Substitutions in a minibinder against 2-amino-4-hydroxy-6-hydroxymethyldihydropteridine pyrophosphokinase

A surface made of strands, loops and part of a helix poses a mixed chemical problem: a binder has to cover nonpolar side chains while leaving polar groups with either water or a hydrogen-bond partner. Here that surface belongs to bacterial 2-amino-4-hydroxy-6-hydroxymethyldihydropteridine pyrophosphokinase, an enzyme of folate biosynthesis, and the binder has 68 residues. All structures and binding outcomes are computer predictions, not measurements.

Target sequence: MRFTTTNFQFSLLYFYLTTAYLLLGSNLGDRAATLRAAVDYLSQTAGVVTATSGLYETSAWGLEDQPAFLNQAVALETSLTPEQLLAACLATEQRAGRERLVRWGARTLDVDILLYGDLVQDAPSLQIPHPRLPERRFALLPLAEIGAAVAHPALGRTVAQLLAACPDELAVRRV

Starting binder sequence: RTVEVAVLVSRVPLPNVDEDGVERLRRGFRRFAARILREFGITADLEVTVERLPGRVLVVVTARRPAQ

Predicted complex (target, then binder):
């Protein structure tokens, strides 16, 4: 990020913005309201939300009903570093838990970084692109709605191509 | 005198942006630029221009300081 200032003349201020793609998921309480509040908070703290997918619901697993997730992909133009963006994601999760008065460790919101520009990073604390993205239909389907042509920087394939090849058979439906 | 400052130029890959989407971008980039300027103690009037280009959107935020 570069800044040039003068008393009577600013030549140019540059903000290096990176397009990051996030996946938001919620499976407790009013899931849609939780996702809306999370998007609003991210737009105040992490950058400019440029696109949101619709809401996608996963089916229940196996022989028992479990709370279904609603998932939503978000495109964000951000000046935050990957680590700063992770901190913003964690703060968003934490705020959702606090505001809902969630009992004992239950988590009402997950915010994952799927992609951060063309960055490929394999650090223990933060892996980008998300290592399970190619295997998760619940992430690829909403992501394809807002970024089908986006290239996976490590695999050299678009999100649309990853979705078409995704082996995950878990049912996901737009709601 | 008026001091003119260009704050932000961004090329956002956004296919199929409609007029509502353009207005949301305008508001979003205005808020973002305002927050950045406040963090650096800069007071300025903001103008946001959004132009549709093939396969992308060009957003330019211009900040102008009032003459002193």
């Amino acid at each position: 990020m570069r800044f040039t200032t003068t008393n009577f003349q600013f030549s140019l201020l540059y903000f290096y913005l990176t397009t990051a793609y996030l996946l938001l998921g919620s499976n407790l309480g009013d899931r849609a309201a939780t996702l809306r509040a999370a998007v609003d908070y991210l737009s105040q703290t992490a950058g400019v939300v440029t696109a949101t997918s619709g809401l996608y619901e996963t089916s229940a697993w196996g022989l028992e009903d479990q709370p279904a997730f609603l998932n939503q992909a978000v495109a964000l133009e951000t000046s935050l570093t990957p680590e700063q963006l992770l901190a913003a994601c964690l703060a968003t999760e934490q705020r959702a838990g606090r505001e809902r008065l969630v009992r004992w460790g239950a988590r009402t919101l997950d915010v994952d970084i799927l992609l951060y520009g063309d960055l490929v990073q394999d650090a223990p604390s933060l892996q980008i692109p998300h290592p399970r993205l190619p295997e998760r239909r619940f992430a690829l389907l909403p992501l394809a709605e807002i970024g089908a042509a986006v290239a996976h920087p490590a695999l050299g394939r678009t999100v649309a191509q990853l979705l078409a090849a995704c082996p995950d058979e878990l049912a996901v439906r737009r709601v | 005198r008026t001091v003119e400052v260009a704050v932000l130029v961004s090329r956002v890959p956004l296919p199929n942006v409609d007029e509502d989407g353009v207005e949301r971008l305008r508001r979003g980039f205005r808020r973002f630029a305002a927050r950045i300027l406040r963090e650096f103690g800069i007071t300025a009037d903001l103008e946001v221009t959004v132009e549709r280009l093939p396969g992308r959107v060009l957003v330019v935020v211009t900040a102008r300081r009032p003459a002193q």

The starting design meets the target mainly through its first strand and first helix. Each mutant is made from, and compared with, the best design so far, called the reference.

With L25F, in the binder's first helix, predicted binding is reduced. The leucine rests against target T50, whereas the mutant cannot be placed reliably on the target. Phenylalanine is also hydrophobic, so the difficulty may be fitting a larger, rigid ring into this space.

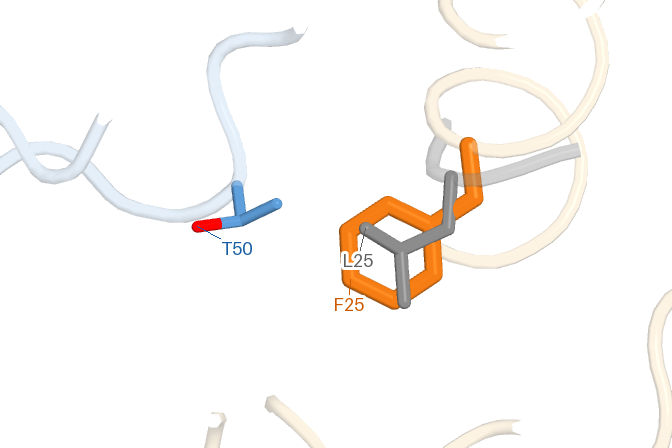
L25F beside target T50, with the old side chain in gray, the new one in orange and the target in blue. In every panel, a dashed line is a polar contact in that particular model; the text goes by what most predictions agree on, which may be fewer bonds.

The substitution L25S, at the same position, leads to reduced predicted binding. No dependable bound structure emerges. A short, polar serine presumably cannot replace the nonpolar surface that leucine offers to target T50.

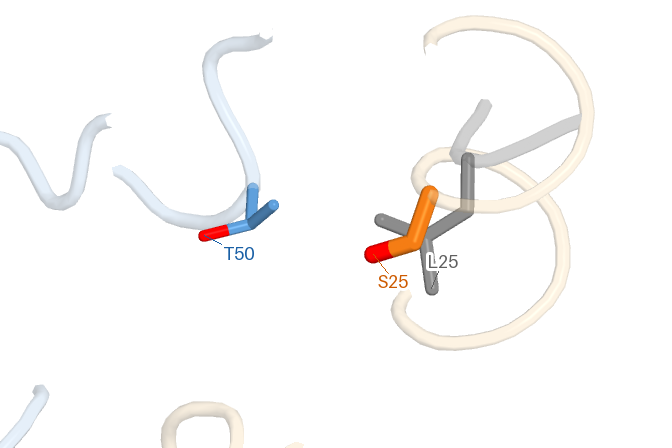
Binder L25S with target T50.

The next mutant combines L14N, in a loop, with F40Y, in the first helix, and predicted binding is essentially unchanged. Asparagine trades leucine's packing against target T50 for a hydrogen bond to that residue's backbone. Tyrosine gives up phenylalanine's contact with target F3 and only grazes target M1. The effects may be small or may offset each other, and neither substitution is kept.

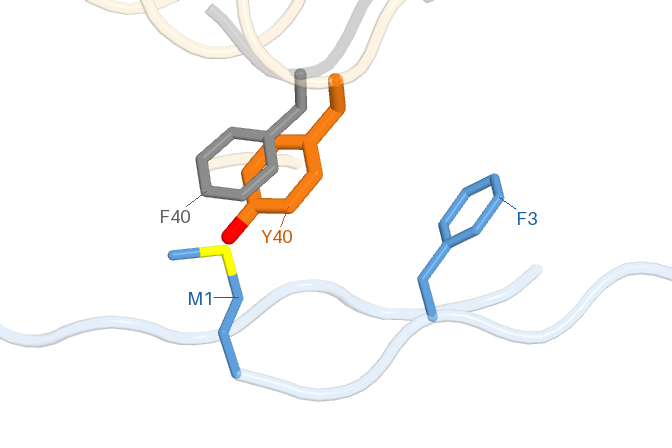
Binder F40Y with target M1 and F3.

Pairing L14S with the helix substitution R31H leaves predicted binding about the same. Position 14 loses its packing against target T50, and position 31 its faint contact with target S43. Neither new side chain touches the target consistently, which suggests that the old contacts contribute little. The starting design remains the reference.

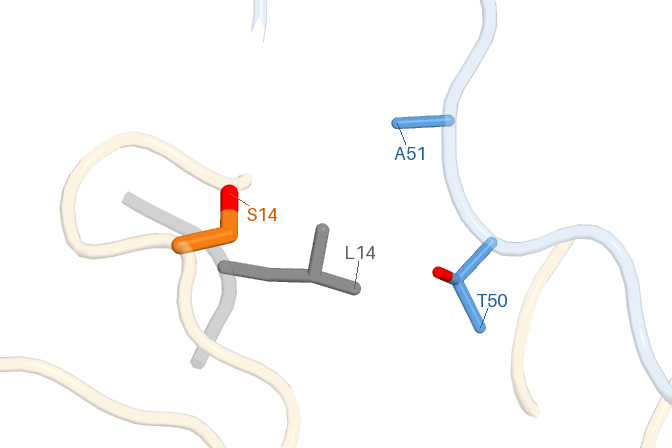
Binder L14S with target T50 and A51.

For L25E, predicted binding is greatly reduced. The mutant's position on the target is uncertain, but a glutamate in leucine's place against target T50 would probably have to shed water, a costly step for a charged group. Together with the phenylalanine and serine mutants, this points to a preference for a medium-sized aliphatic side chain.

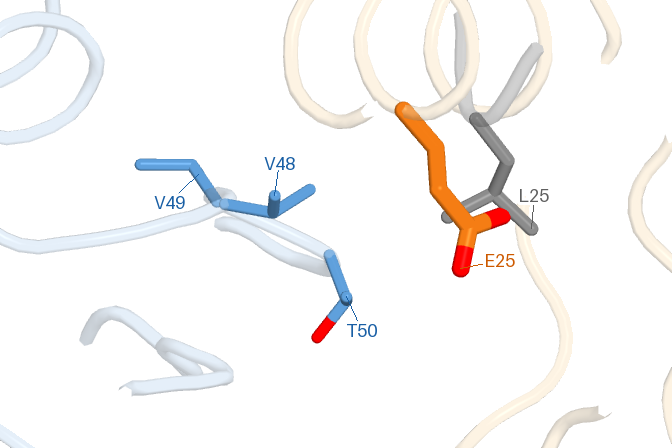
Binder L25E with target V48, V49 and T50.

When L25G and F29L are made together in the first helix, predicted binding is sharply reduced. In the reference, L25 lies against target T50 and F29 against target V48 and E77; the mutant yields no trustworthy complex. Glycine removes a side chain and tends to loosen helices, while leucine offers less surface than phenylalanine. Either could contribute.

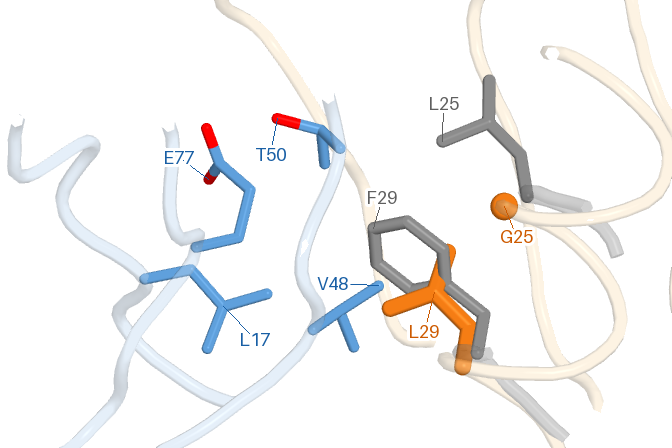
Binder L25G and F29L, laid onto the earlier design's pose, with target L17, V48, T50 and E77.

A6S, in the first strand, together with L14M, in the loop, leaves predicted binding effectively unchanged. Position 6 loses its backbone hydrogen bond with target L13 and only brushes target S11 and L13, while methionine touches target T50 more lightly than leucine does. Elsewhere, binder R35 gains packing against target Q44 and a hydrogen bond to its backbone, and binder I36 loses its packing against target F15. Gains and losses may balance, and the mutant is not carried forward.

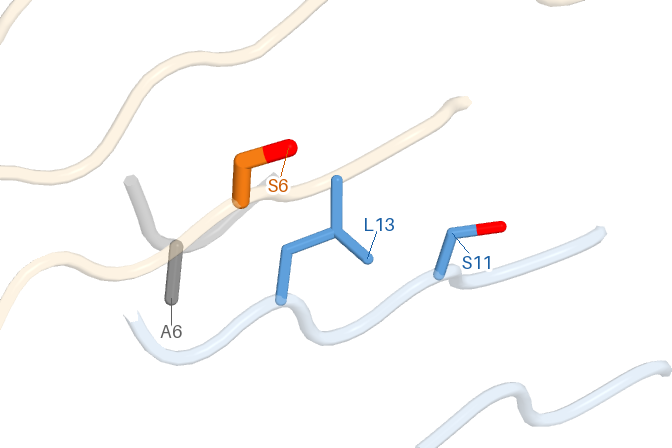
Binder A6S with target S11 and L13, the old binder laid onto the new pose.

With E4F, in the loop preceding the first strand, predicted binding is greatly reduced. The glutamate has only marginal contact with target F10, and the mutant has no well-defined placement. The contacts do not explain so large a loss.

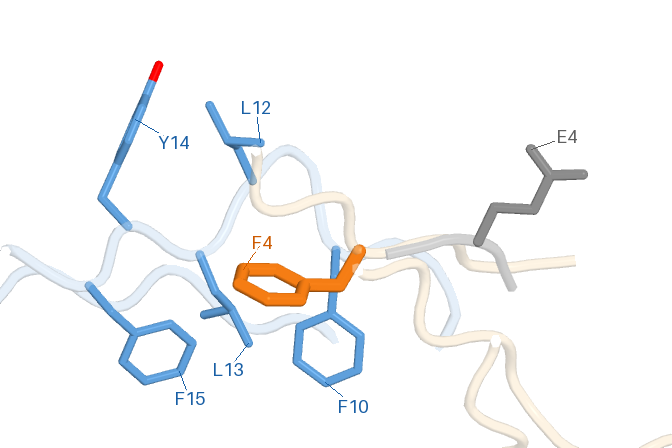
Binder E4F, laid onto the earlier design's pose, with target F10, L12, L13, Y14 and F15.

Combining V7I, in the first strand, with F29H, in the first helix, gives improved predicted binding. Where valine packs against target F15, isoleucine lies against target L12 and Y14, and its backbone hydrogen-bonds to those of target L13 and F15. Binder V5 and V9 also gain backbone hydrogen bonds, with target L13 and F15 respectively, and binder E4 gains packing against target S11. Histidine retains phenylalanine's contact with target V48 but not with E77.

The pattern is that of two strands pairing into a shared sheet. Isoleucine suits it, being beta-branched like valine but with more nonpolar surface, although the two substitutions cannot be credited separately. Both enter the new reference.

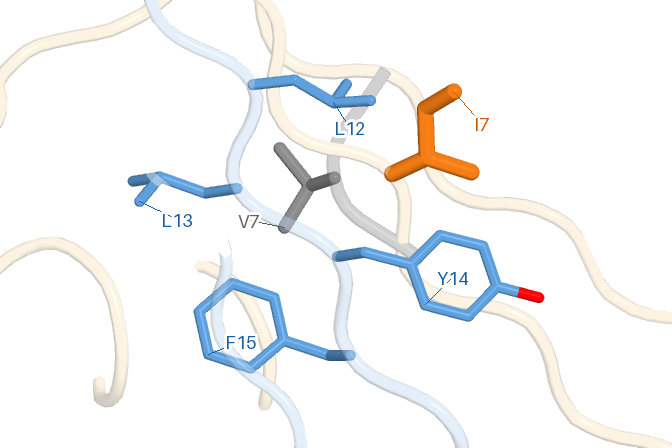
Binder V7I with target L12, L13, Y14 and F15.

P13E, just beyond the first strand, results in strongly reduced predicted binding. The proline sits against target T19, and no reliable arrangement is found for the mutant. Glutamate may make the loop too flexible, and it could bring a negative charge near target E77.

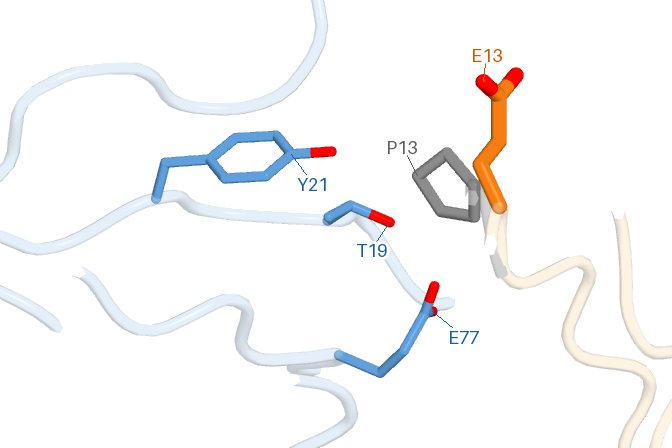
Binder P13E with target T19, Y21 and E77.

With R1M and A67E, at opposite ends of the binder, predicted binding is improved. Arginine's glancing contact with target F8 disappears, and position 67 has no lasting contact before or after. Elsewhere, binder V5, I42 and A63 gather against target F10, while binder E4 loses its packing against target S11, and binder V5 and I7 lose their backbone hydrogen bonds with target L13. Neither new side chain engages the target steadily, so the benefit appears indirect and cannot be assigned to either. Both are retained.

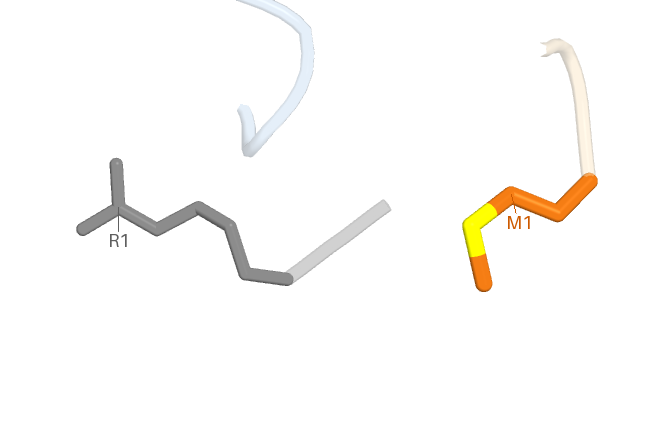
Binder R1M, the old binder laid onto the new pose, with no target residue near enough to draw.

The single substitution F32Y, in the first helix, yields improved predicted binding. Tyrosine preserves the ring's packing against target L17, G47 and V48 and extends it to target A46 and S79. It also hydrogen-bonds to the backbones of those last two residues and to the serine's side chain. Binder R35 gains contact with target T45, and binder I42 loses contact with target F10. The likely advantage is that the added hydroxyl finds polar partners at the rim of a nonpolar patch without displacing the ring. This mutant becomes the reference.

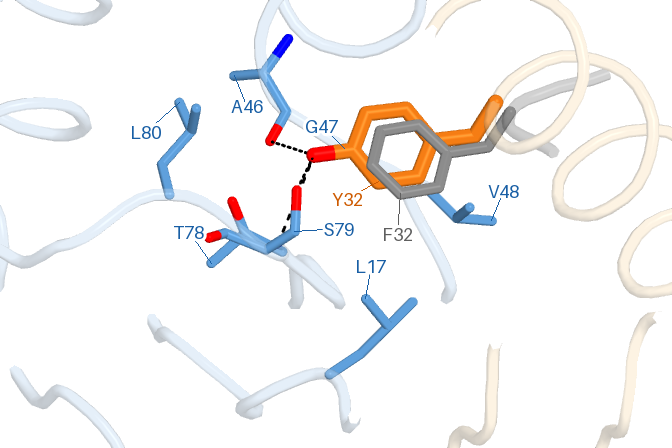
Binder F32Y with target L17, A46, G47, V48 and S79.

For V12A, in the first strand, combined with I36E, in the first helix, predicted binding is greatly reduced. The valine lies against target T50 and E77 and the isoleucine against target F15, whereas the mutant's contacts cannot be established. Alanine may leave a gap, and glutamate would set a charge against an aromatic ring, but their shares of the loss are unknown.

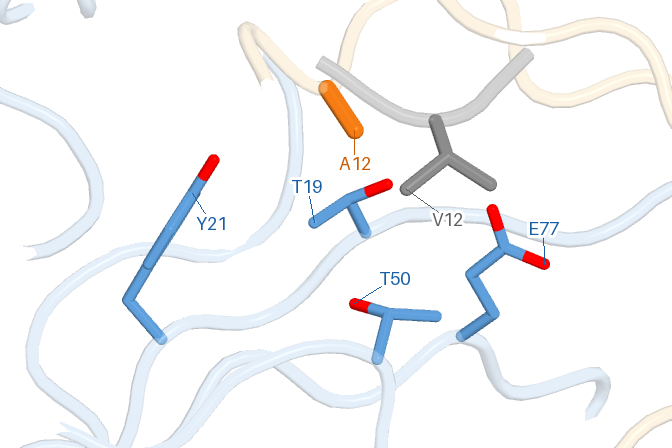
Binder V12A with target T19, Y21, T50 and E77.

Made alone, F40Y leaves predicted binding practically unchanged. In the current reference, the phenylalanine contacts target L13 and F15, of which tyrosine keeps only L13. Unlike the hydroxyl at position 32, this one gains no hydrogen bond to the target, which may be why it brings no benefit. Phenylalanine stays.

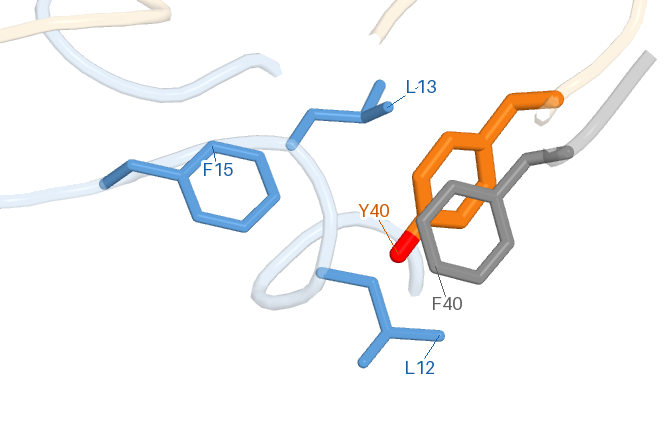
Binder F40Y with target L12, L13 and F15.

With E4P, just ahead of the first strand, predicted binding is improved. The glutamate has no persistent target contact in this reference, proline only skims target F10 and L12, and binder V9 loses its packing against target Y14. These contacts do not account for the gain. Proline may restrain the backbone leading into the strand; removal of charge alone seems insufficient, given the large loss with phenylalanine here in the starting design. E4P is kept.

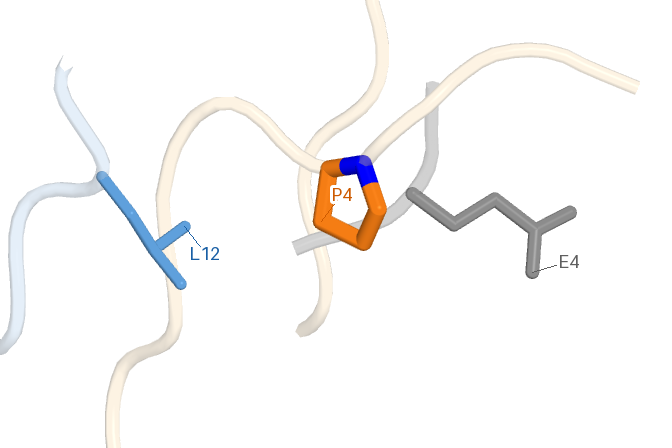
Binder E4P with target L12.

This last mutant is the best design overall. It carries R1M, E4P, V7I, F29H, F32Y and A67E, its predicted binding is greatly improved over the start, and its interface is modelled with confidence.

Final binder sequence: MTVPVAILVSRVPLPNVDEDGVERLRRGHRRYAARILREFGITADLEVTVERLPGRVLVVVTARRPEQ

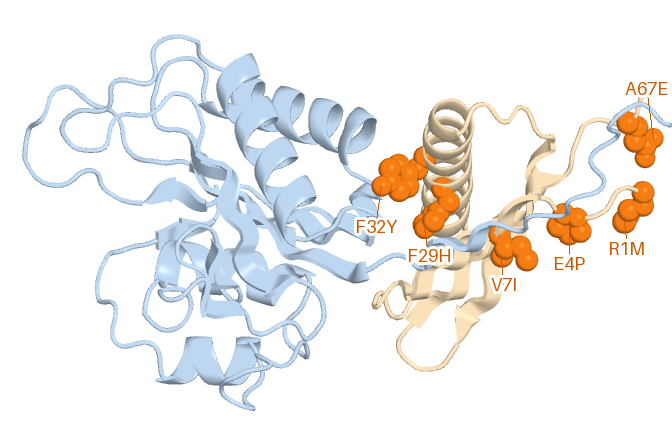
The final complex, with the target in pale blue, the binder in pale orange and side chains that differ from the start as orange spheres.

The predictions favor a binder that pairs a strand with the target and lays a helix alongside it. In the strand, the backbones of binder V5, I7 and V9 hydrogen-bond along target L13, F15 and L17. Nonpolar side chains accompany the pairing: binder I7 meets target L12 and Y14, binder L8 meets target F15 and L17, and binder V12 meets target T50 and E77. Proline is favored on either side of this strand, at positions 4 and 13.

In the helix, the predictions favor leucine at position 25 against target T50, and tyrosine at 32, whose ring covers target L17, G47 and V48 while its hydroxyl can reach target A46 and S79. Binder H29 contacts target V48, and the hydrophobic binder I36 and F40 cover target F15. Binder position 14 appears tolerant, and a hydroxyl at 40 adds nothing evident. Predicted binding argues against aromatic, small polar or acidic side chains at position 25, phenylalanine at 4 and glutamate at 13, and against the pairs L25G with F29L and V12A with I36E.